The target is a NadR-type nicotinamide-nucleotide adenylyltransferase from Marivirga: MKKIAVIGPESTGKSTLTKDLAHYFNEPFVAEYGRTYLEENGSFYVESDLLNISKGMLEIEQTQAKNANRFLFCDTDLIMMKVWYEVKYGTCHPWVLGQLRSNPYDFHLLCAPDLPWEADPLRENPTTRVELFEHYQNELIDYQCAYSVISGTNDRLQKAIEVLEKI

The starting design is a 79-residue minibinder: QPAITFDDQLMMAFMLYMLRKLKKQGGKGRKKRKKTLRLARKELKKLKKKVKKAKDSEFSEDDERVLEELERQLEELSQ

The binder's first helix lies across the site, setting Phe6 against target Gly34, Leu38 and Trp84, and Phe14 against target Val87, Glu131, Leu132 and His135. Its third helix meets a target loop at Ser43 and Phe44, while Lys32 in its second helix forms a salt bridge with target Glu131. Every structure and binding outcome here is computed, not measured.

## Trial 1: Three scattered positions

What is the expected effect of Gln1→Asn/Lys42→Asp/Asp62→Ser on binding?

Result: Likely a large improvement over the start. In helix 3, Asp62 only rested against target Ser43, whereas Ser62 hydrogen-bonds to its backbone and side chain and touches target Gly42. Binder Asn1 sits more firmly on target Glu39, and position 42 stays off the interface. The new hydrogen bonds are a plausible cause, though no mutation is tested alone. All three carry forward.

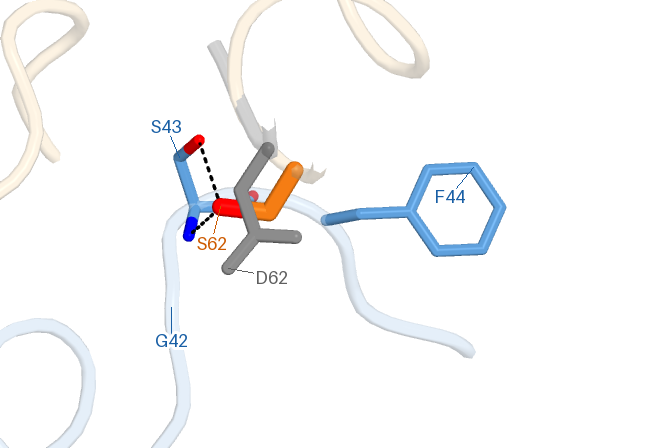
Asp62→Ser beside target Gly42, Ser43 and Phe44, with the old side chain gray, the new one orange and target residues blue. These views use one predicted model apiece and draw its polar contacts as dashes; the text goes by what most predictions agree on, which may be fewer bonds.

## Trial 2: A helix and a loop

If you tried Met15→Gln/Phe59→Ile, what would you anticipate?

Result: Essentially no predicted change, so neither is kept. In helix 1, Gln15 meets target Thr128 as methionine did. In the loop, Ile59 gives up the ring's contacts with target Glu39 and Gly42, which appear dispensable.

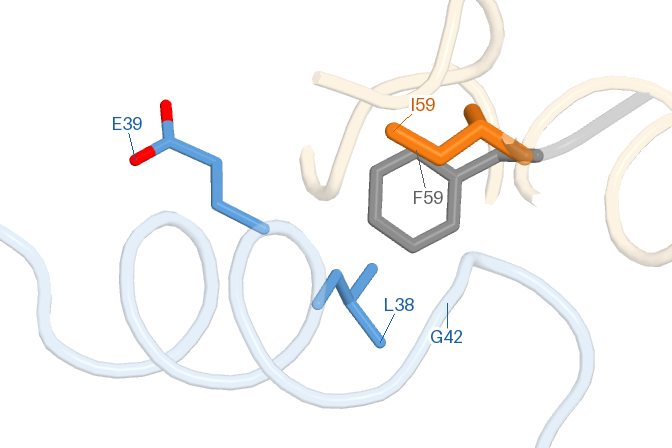
Phe59→Ile near target Leu38, Glu39 and Gly42.

## Trial 3: A ring in helix 3

Would Leu70→Tyr strengthen the binder's grip?

Result: No, modelled binding stays roughly where it was. Leu70 has no lasting target contact, and the larger tyrosine only grazes target Tyr45 and Lys88. Leucine stays.

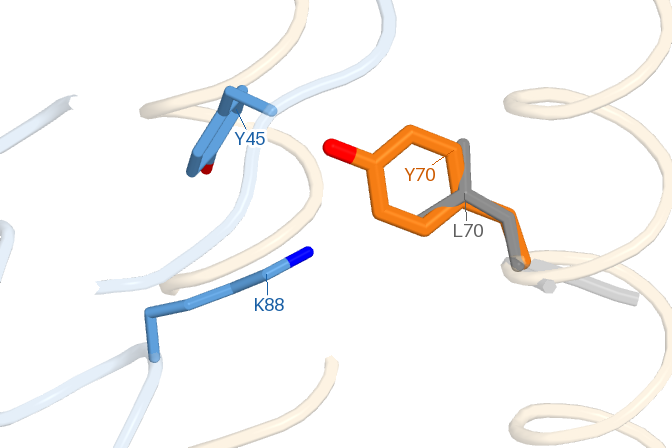
Leu70→Tyr near target Tyr45 and Lys88.

## Trial 4: Positions 6 and 10

Is Phe6→Tyr/Leu10→Lys a stronger or weaker binder than the best design so far?

Result: A far weaker one by prediction, and it is dropped. Both original helix 1 residues lean on target Trp84, with Phe6 also touching target Glu32, Gly34 and Leu38. The variant cannot be placed reliably on the target. Burying a hydroxyl or a charge here may be costly, but the two effects cannot be separated.

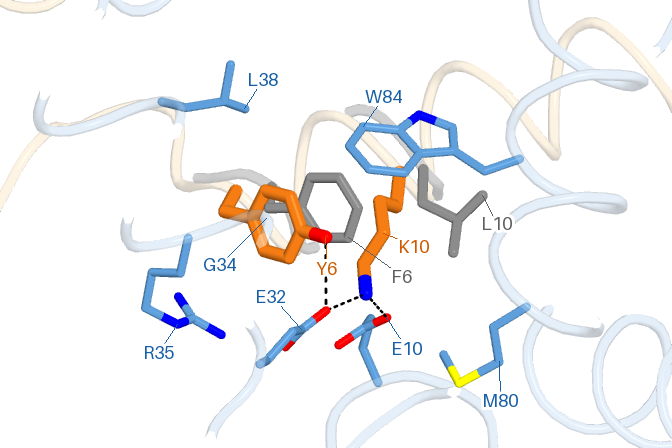
Phe6→Tyr/Leu10→Lys among target residues including Glu32, Gly34, Leu38 and Trp84.

## Trial 5: A longer acid

Could Asp7→Glu give the binder a tighter hold?

Result: No, the computed hold is much looser, and the variant is set aside. Both acids touch target Glu10 from helix 1 and lie near target Glu32. Glutamate gains a salt bridge to target Arg35 but brings its charge close to Glu10. Binder Pro2 and Phe59 also lose target Gly42, and Gln9 loses target Tyr45. In this design, those costs may outweigh the bridge.

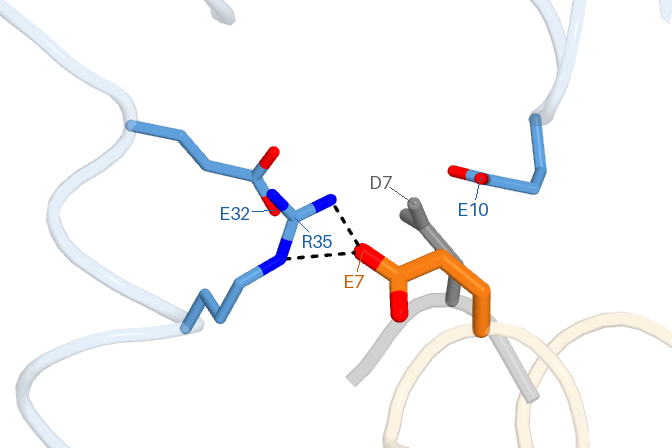
Asp7→Glu with target Glu10, Glu32 and Arg35.

## Trial 6: A charge at position 18

Does the binder bind better with Met18→Arg?

Result: No, it is predicted to bind about the same, so Met18 stays. Arginine turns a glancing contact between helix 1 and target Glu131 into a salt bridge. Pairing charges also means stripping water from them, which may cancel the gain.

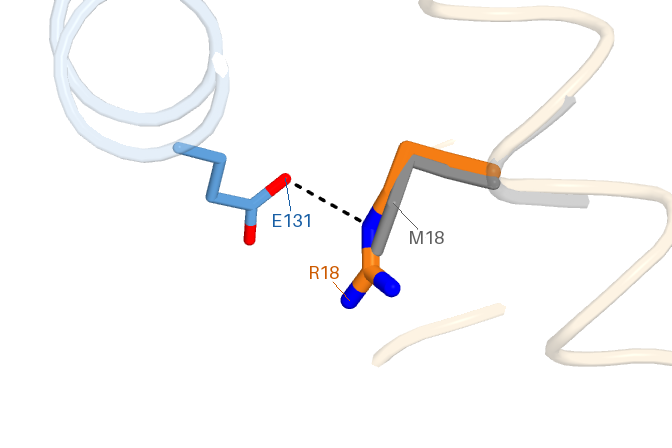
Met18→Arg beside target Glu131.

## Trial 7: Two rings in helix 1

How should Gln9→Phe/Met18→Tyr compare with the best design so far?

Result: Binding is likely much impaired, and both are discarded. Gln9 hydrogen-bonds to the backbone of target Ser43 and rests on target Tyr45, while Met18 only brushes target Glu131. No trustworthy arrangement emerges for the variant. Phenylalanine cannot make that hydrogen bond, a possible cause, although Tyr18 may contribute.

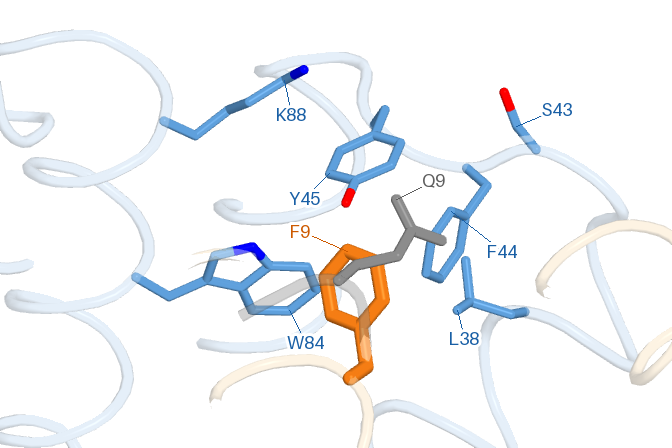
Gln9→Phe among target residues including Ser43, Tyr45 and Trp84.

## Trial 8: An acid and two phenylalanines

What would you anticipate from Leu10→Glu/Tyr17→Phe/Val66→Phe?

Result: A predicted decline, so none is kept. Binder position 10 loses its packing against target Trp84. The new acid hydrogen-bonds to target Tyr136 but sits near target Glu10 and Glu32, which probably repel it. Phe17 preserves the contacts with target Val87 and His135, while Phe66 in helix 3 only skims target Ser43 and Phe44, where valine fitted closely. The blame may be shared.

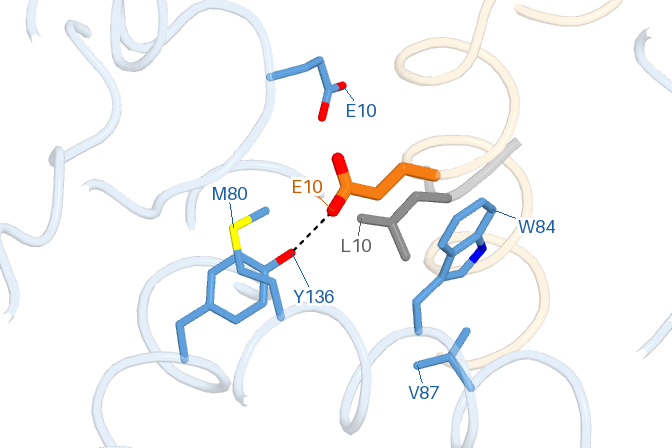
Leu10→Glu with target Glu10, Met80, Trp84, Val87 and Tyr136.

## Trial 9: The N-terminus and position 17

Would Asn1→Glu/Pro2→Ile/Tyr17→Ile strengthen the grip?

Result: No, the modelled grip weakens greatly, and all three are dropped. Binder Asn1 and Pro2 lie on target Glu39, Pro2 also meets target Gly42 and Ser43, and Tyr17 covers target Val87 and His135. An acid near Glu39 or the loss of proline's rigidity could hurt, but without a dependable model of this complex the cause stays open.

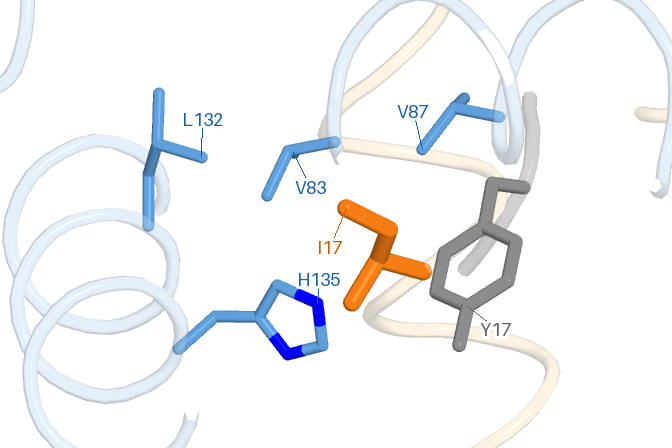
Tyr17→Ile with target Val83, Val87, Leu132 and His135.

## Trial 10: Two new charges

Does Ile4→Glu/Ser62→Arg make a stronger binder or a weaker one?

Result: A weaker one, as computed, and it is not kept. Arg62 trades serine's hydrogen bonds with target Ser43 for one to the backbone of target Phe44 and a salt bridge to target Asp49. Binder Asp63, Arg65 and Val66 each lose a contact with that loop, suggesting that arginine's bulk unsettles helix 3. Glu4 also loses isoleucine's faint touch on Ser43 and may play a part.

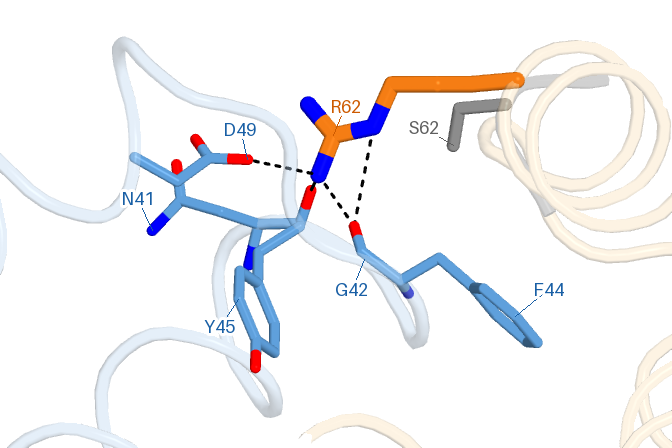
Ser62→Arg near target Gly42, Phe44 and Asp49, with the old binder laid onto the new pose.

## Trial 11: A flexible chain at position 6

Could Phe6→Met tighten the hold?

Result: No, a looser hold is predicted, so Phe6 stays. Methionine keeps target Gly34 and Trp84 but exchanges target Glu32 and Leu38 for Thr76 and Met81. The binder shifts, and its Gln9 loses the hydrogen bond to target Ser43. That displacement may matter more than the missing ring.

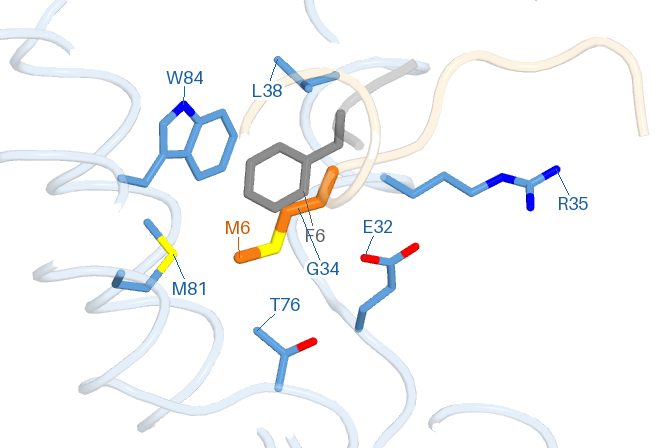
Phe6→Met among target residues including Leu38, Thr76, Met81 and Trp84.

## Trial 12: Three polar replacements

Is binding better with Asn1→Ser/Tyr17→Asp/Lys35→Gln?

Result: No, it is expected to be about the same, and none is kept. Asp17 retains target Val87 but loses His135. Binder Ser1 and, in helix 2, Gln35 only graze target Glu39 and Asn125, respectively. The fuller contacts they replace seem to add little.

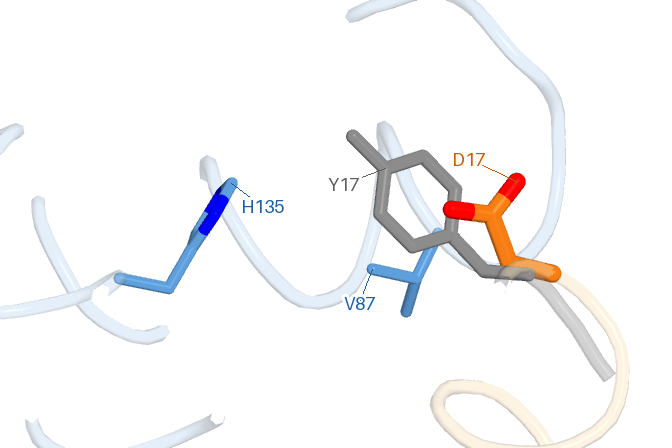
Tyr17→Asp beside target Val87 and His135.

## Trial 13: Methionine at position 9

What binding outcome do you expect from Gln9→Met?

Result: Likely a large loss, so Gln9 stays. Methionine is similar in length but lacks the amide that bonds to the backbone of target Ser43, and it only brushes target Leu38, Tyr45 and Trp84. Binder Pro2, Ser62 and Asp63 also lose contacts with Ser43, suggesting that the amide helps secure a wider network.

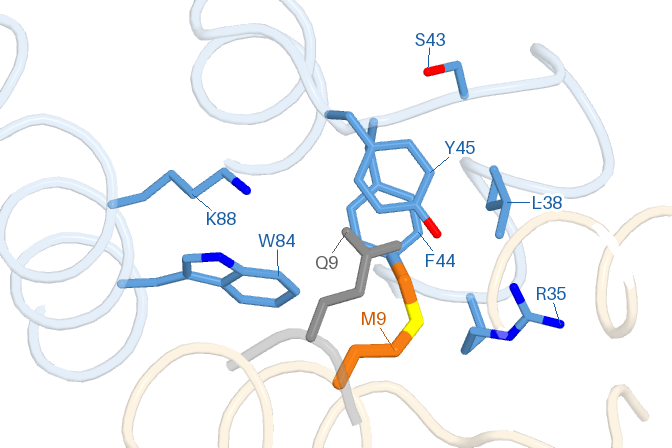
Gln9→Met among target residues including Leu38, Ser43, Tyr45 and Trp84.

## Trial 14: Removing a charge

If you tried Arg65→Met, what would happen?

Result: Essentially no change in computed binding, and Arg65 stays. Both side chains reach from helix 3 to lie against target Phe44, so this contact probably depends on the hydrocarbon portion more than the charge.

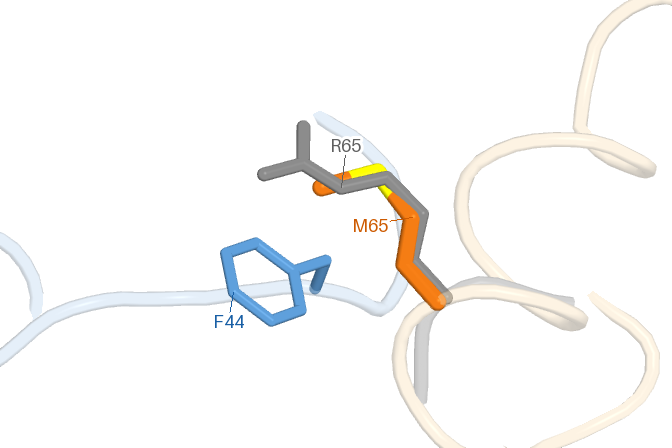
Arg65→Met beside target Phe44.

## Trial 15: One longer, one shorter

Would Asp7→Glu/Gln9→Asn strengthen the grip?

Result: Yes, predicted binding strengthens, and both carry forward. Glu7 adds the salt bridge to target Arg35, while the shorter Asn9 keeps the hydrogen bond to target Ser43 and the packing against target Tyr45. Glu7 alone fared far worse and lost that Tyr45 contact, so asparagine may let the binder accommodate the longer acid. Asn9 alone is untested.

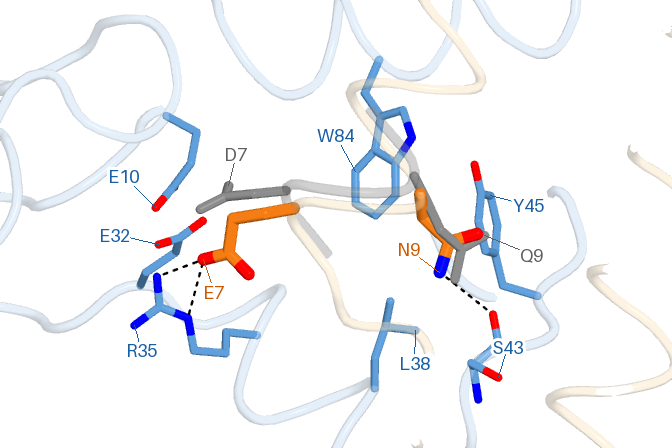
Asp7→Glu/Gln9→Asn among target residues including Glu10, Arg35, Ser43 and Tyr45.

## Trial 16: A ring and a charge reversal

Could Glu7→Phe/Lys35→Glu give a tighter hold?

Result: No, the modelled hold stays similar, and neither is kept. Phe7 gives up the bridge to target Arg35 but removes a charge near target Glu32, and it nestles against target Glu10, Lys14, Glu32 and Met80. These effects may balance. Binder position 35 loses only a light touch on target Thr127.

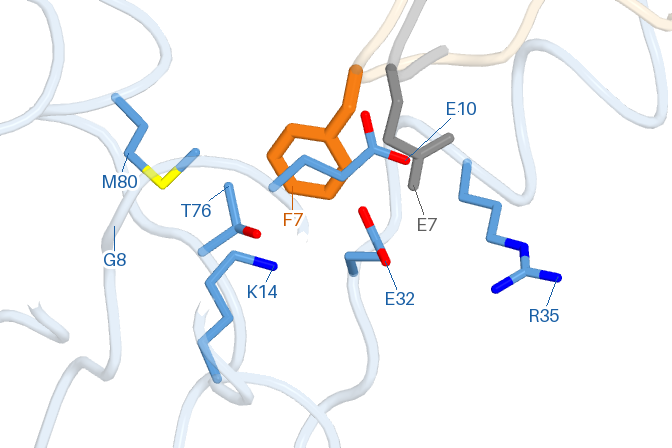
Glu7→Phe among target residues including Glu10, Lys14, Glu32, Arg35 and Met80.

## Trial 17: Position 6 in another setting

With Glu7 and Asn9 in place, does the binder bind better with Phe6→Met?

Result: Yes, better by prediction, and it is kept. This time methionine preserves the ring's contacts with target Glu32, Gly34, Arg35, Leu38 and Trp84, and binder Ala13 gains one with target Lys88. The same mutation hurt in trial 11, so Glu7 and Asn9 may steady the helix enough for a flexible side chain to settle.

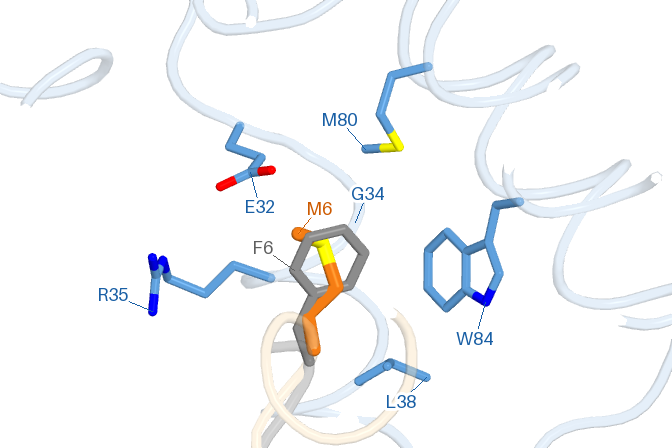
Phe6→Met with target Glu32, Gly34, Arg35, Leu38, Met80 and Trp84.

## What the target wants

The best design overall carries Gln1→Asn/Phe6→Met/Asp7→Glu/Gln9→Asn/Lys42→Asp/Asp62→Ser and is predicted to bind far better than the start: NPAITMEDNLMMAFMLYMLRKLKKQGGKGRKKRKKTLRLARDELKKLKKKVKKAKDSEFSESDERVLEELERQLEELSQ

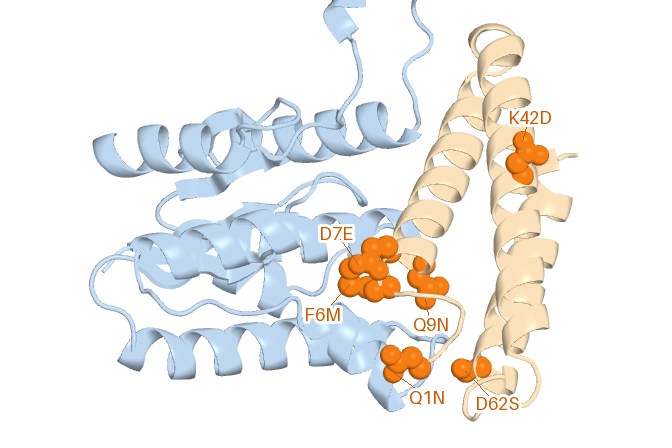
The final complex, with the target pale blue, the binder pale orange and side chains that differ from the start as orange spheres.

The predictions favor a binder that holds target Ser43 through hydrogen bonds, using an amide at position 9, a small serine at 62 and the neighboring Asp63. They also favor nonpolar side chains at binder positions 6 and 10, against target Trp84. Binder Phe14, near target Leu132, and Val66, on target Phe44, extend the packing, though neither is tested alone.

Avoid a nonpolar residue at position 9, and be wary of a charge at 10 or bulk at 62, both seen only alongside other mutations. Binder positions 15, 18, 59, 65 and 70 appear more forgiving. A new salt bridge alone brings no predicted gain, and context matters: Glu7 is favored together with Asn9, and Met6 only once both are present.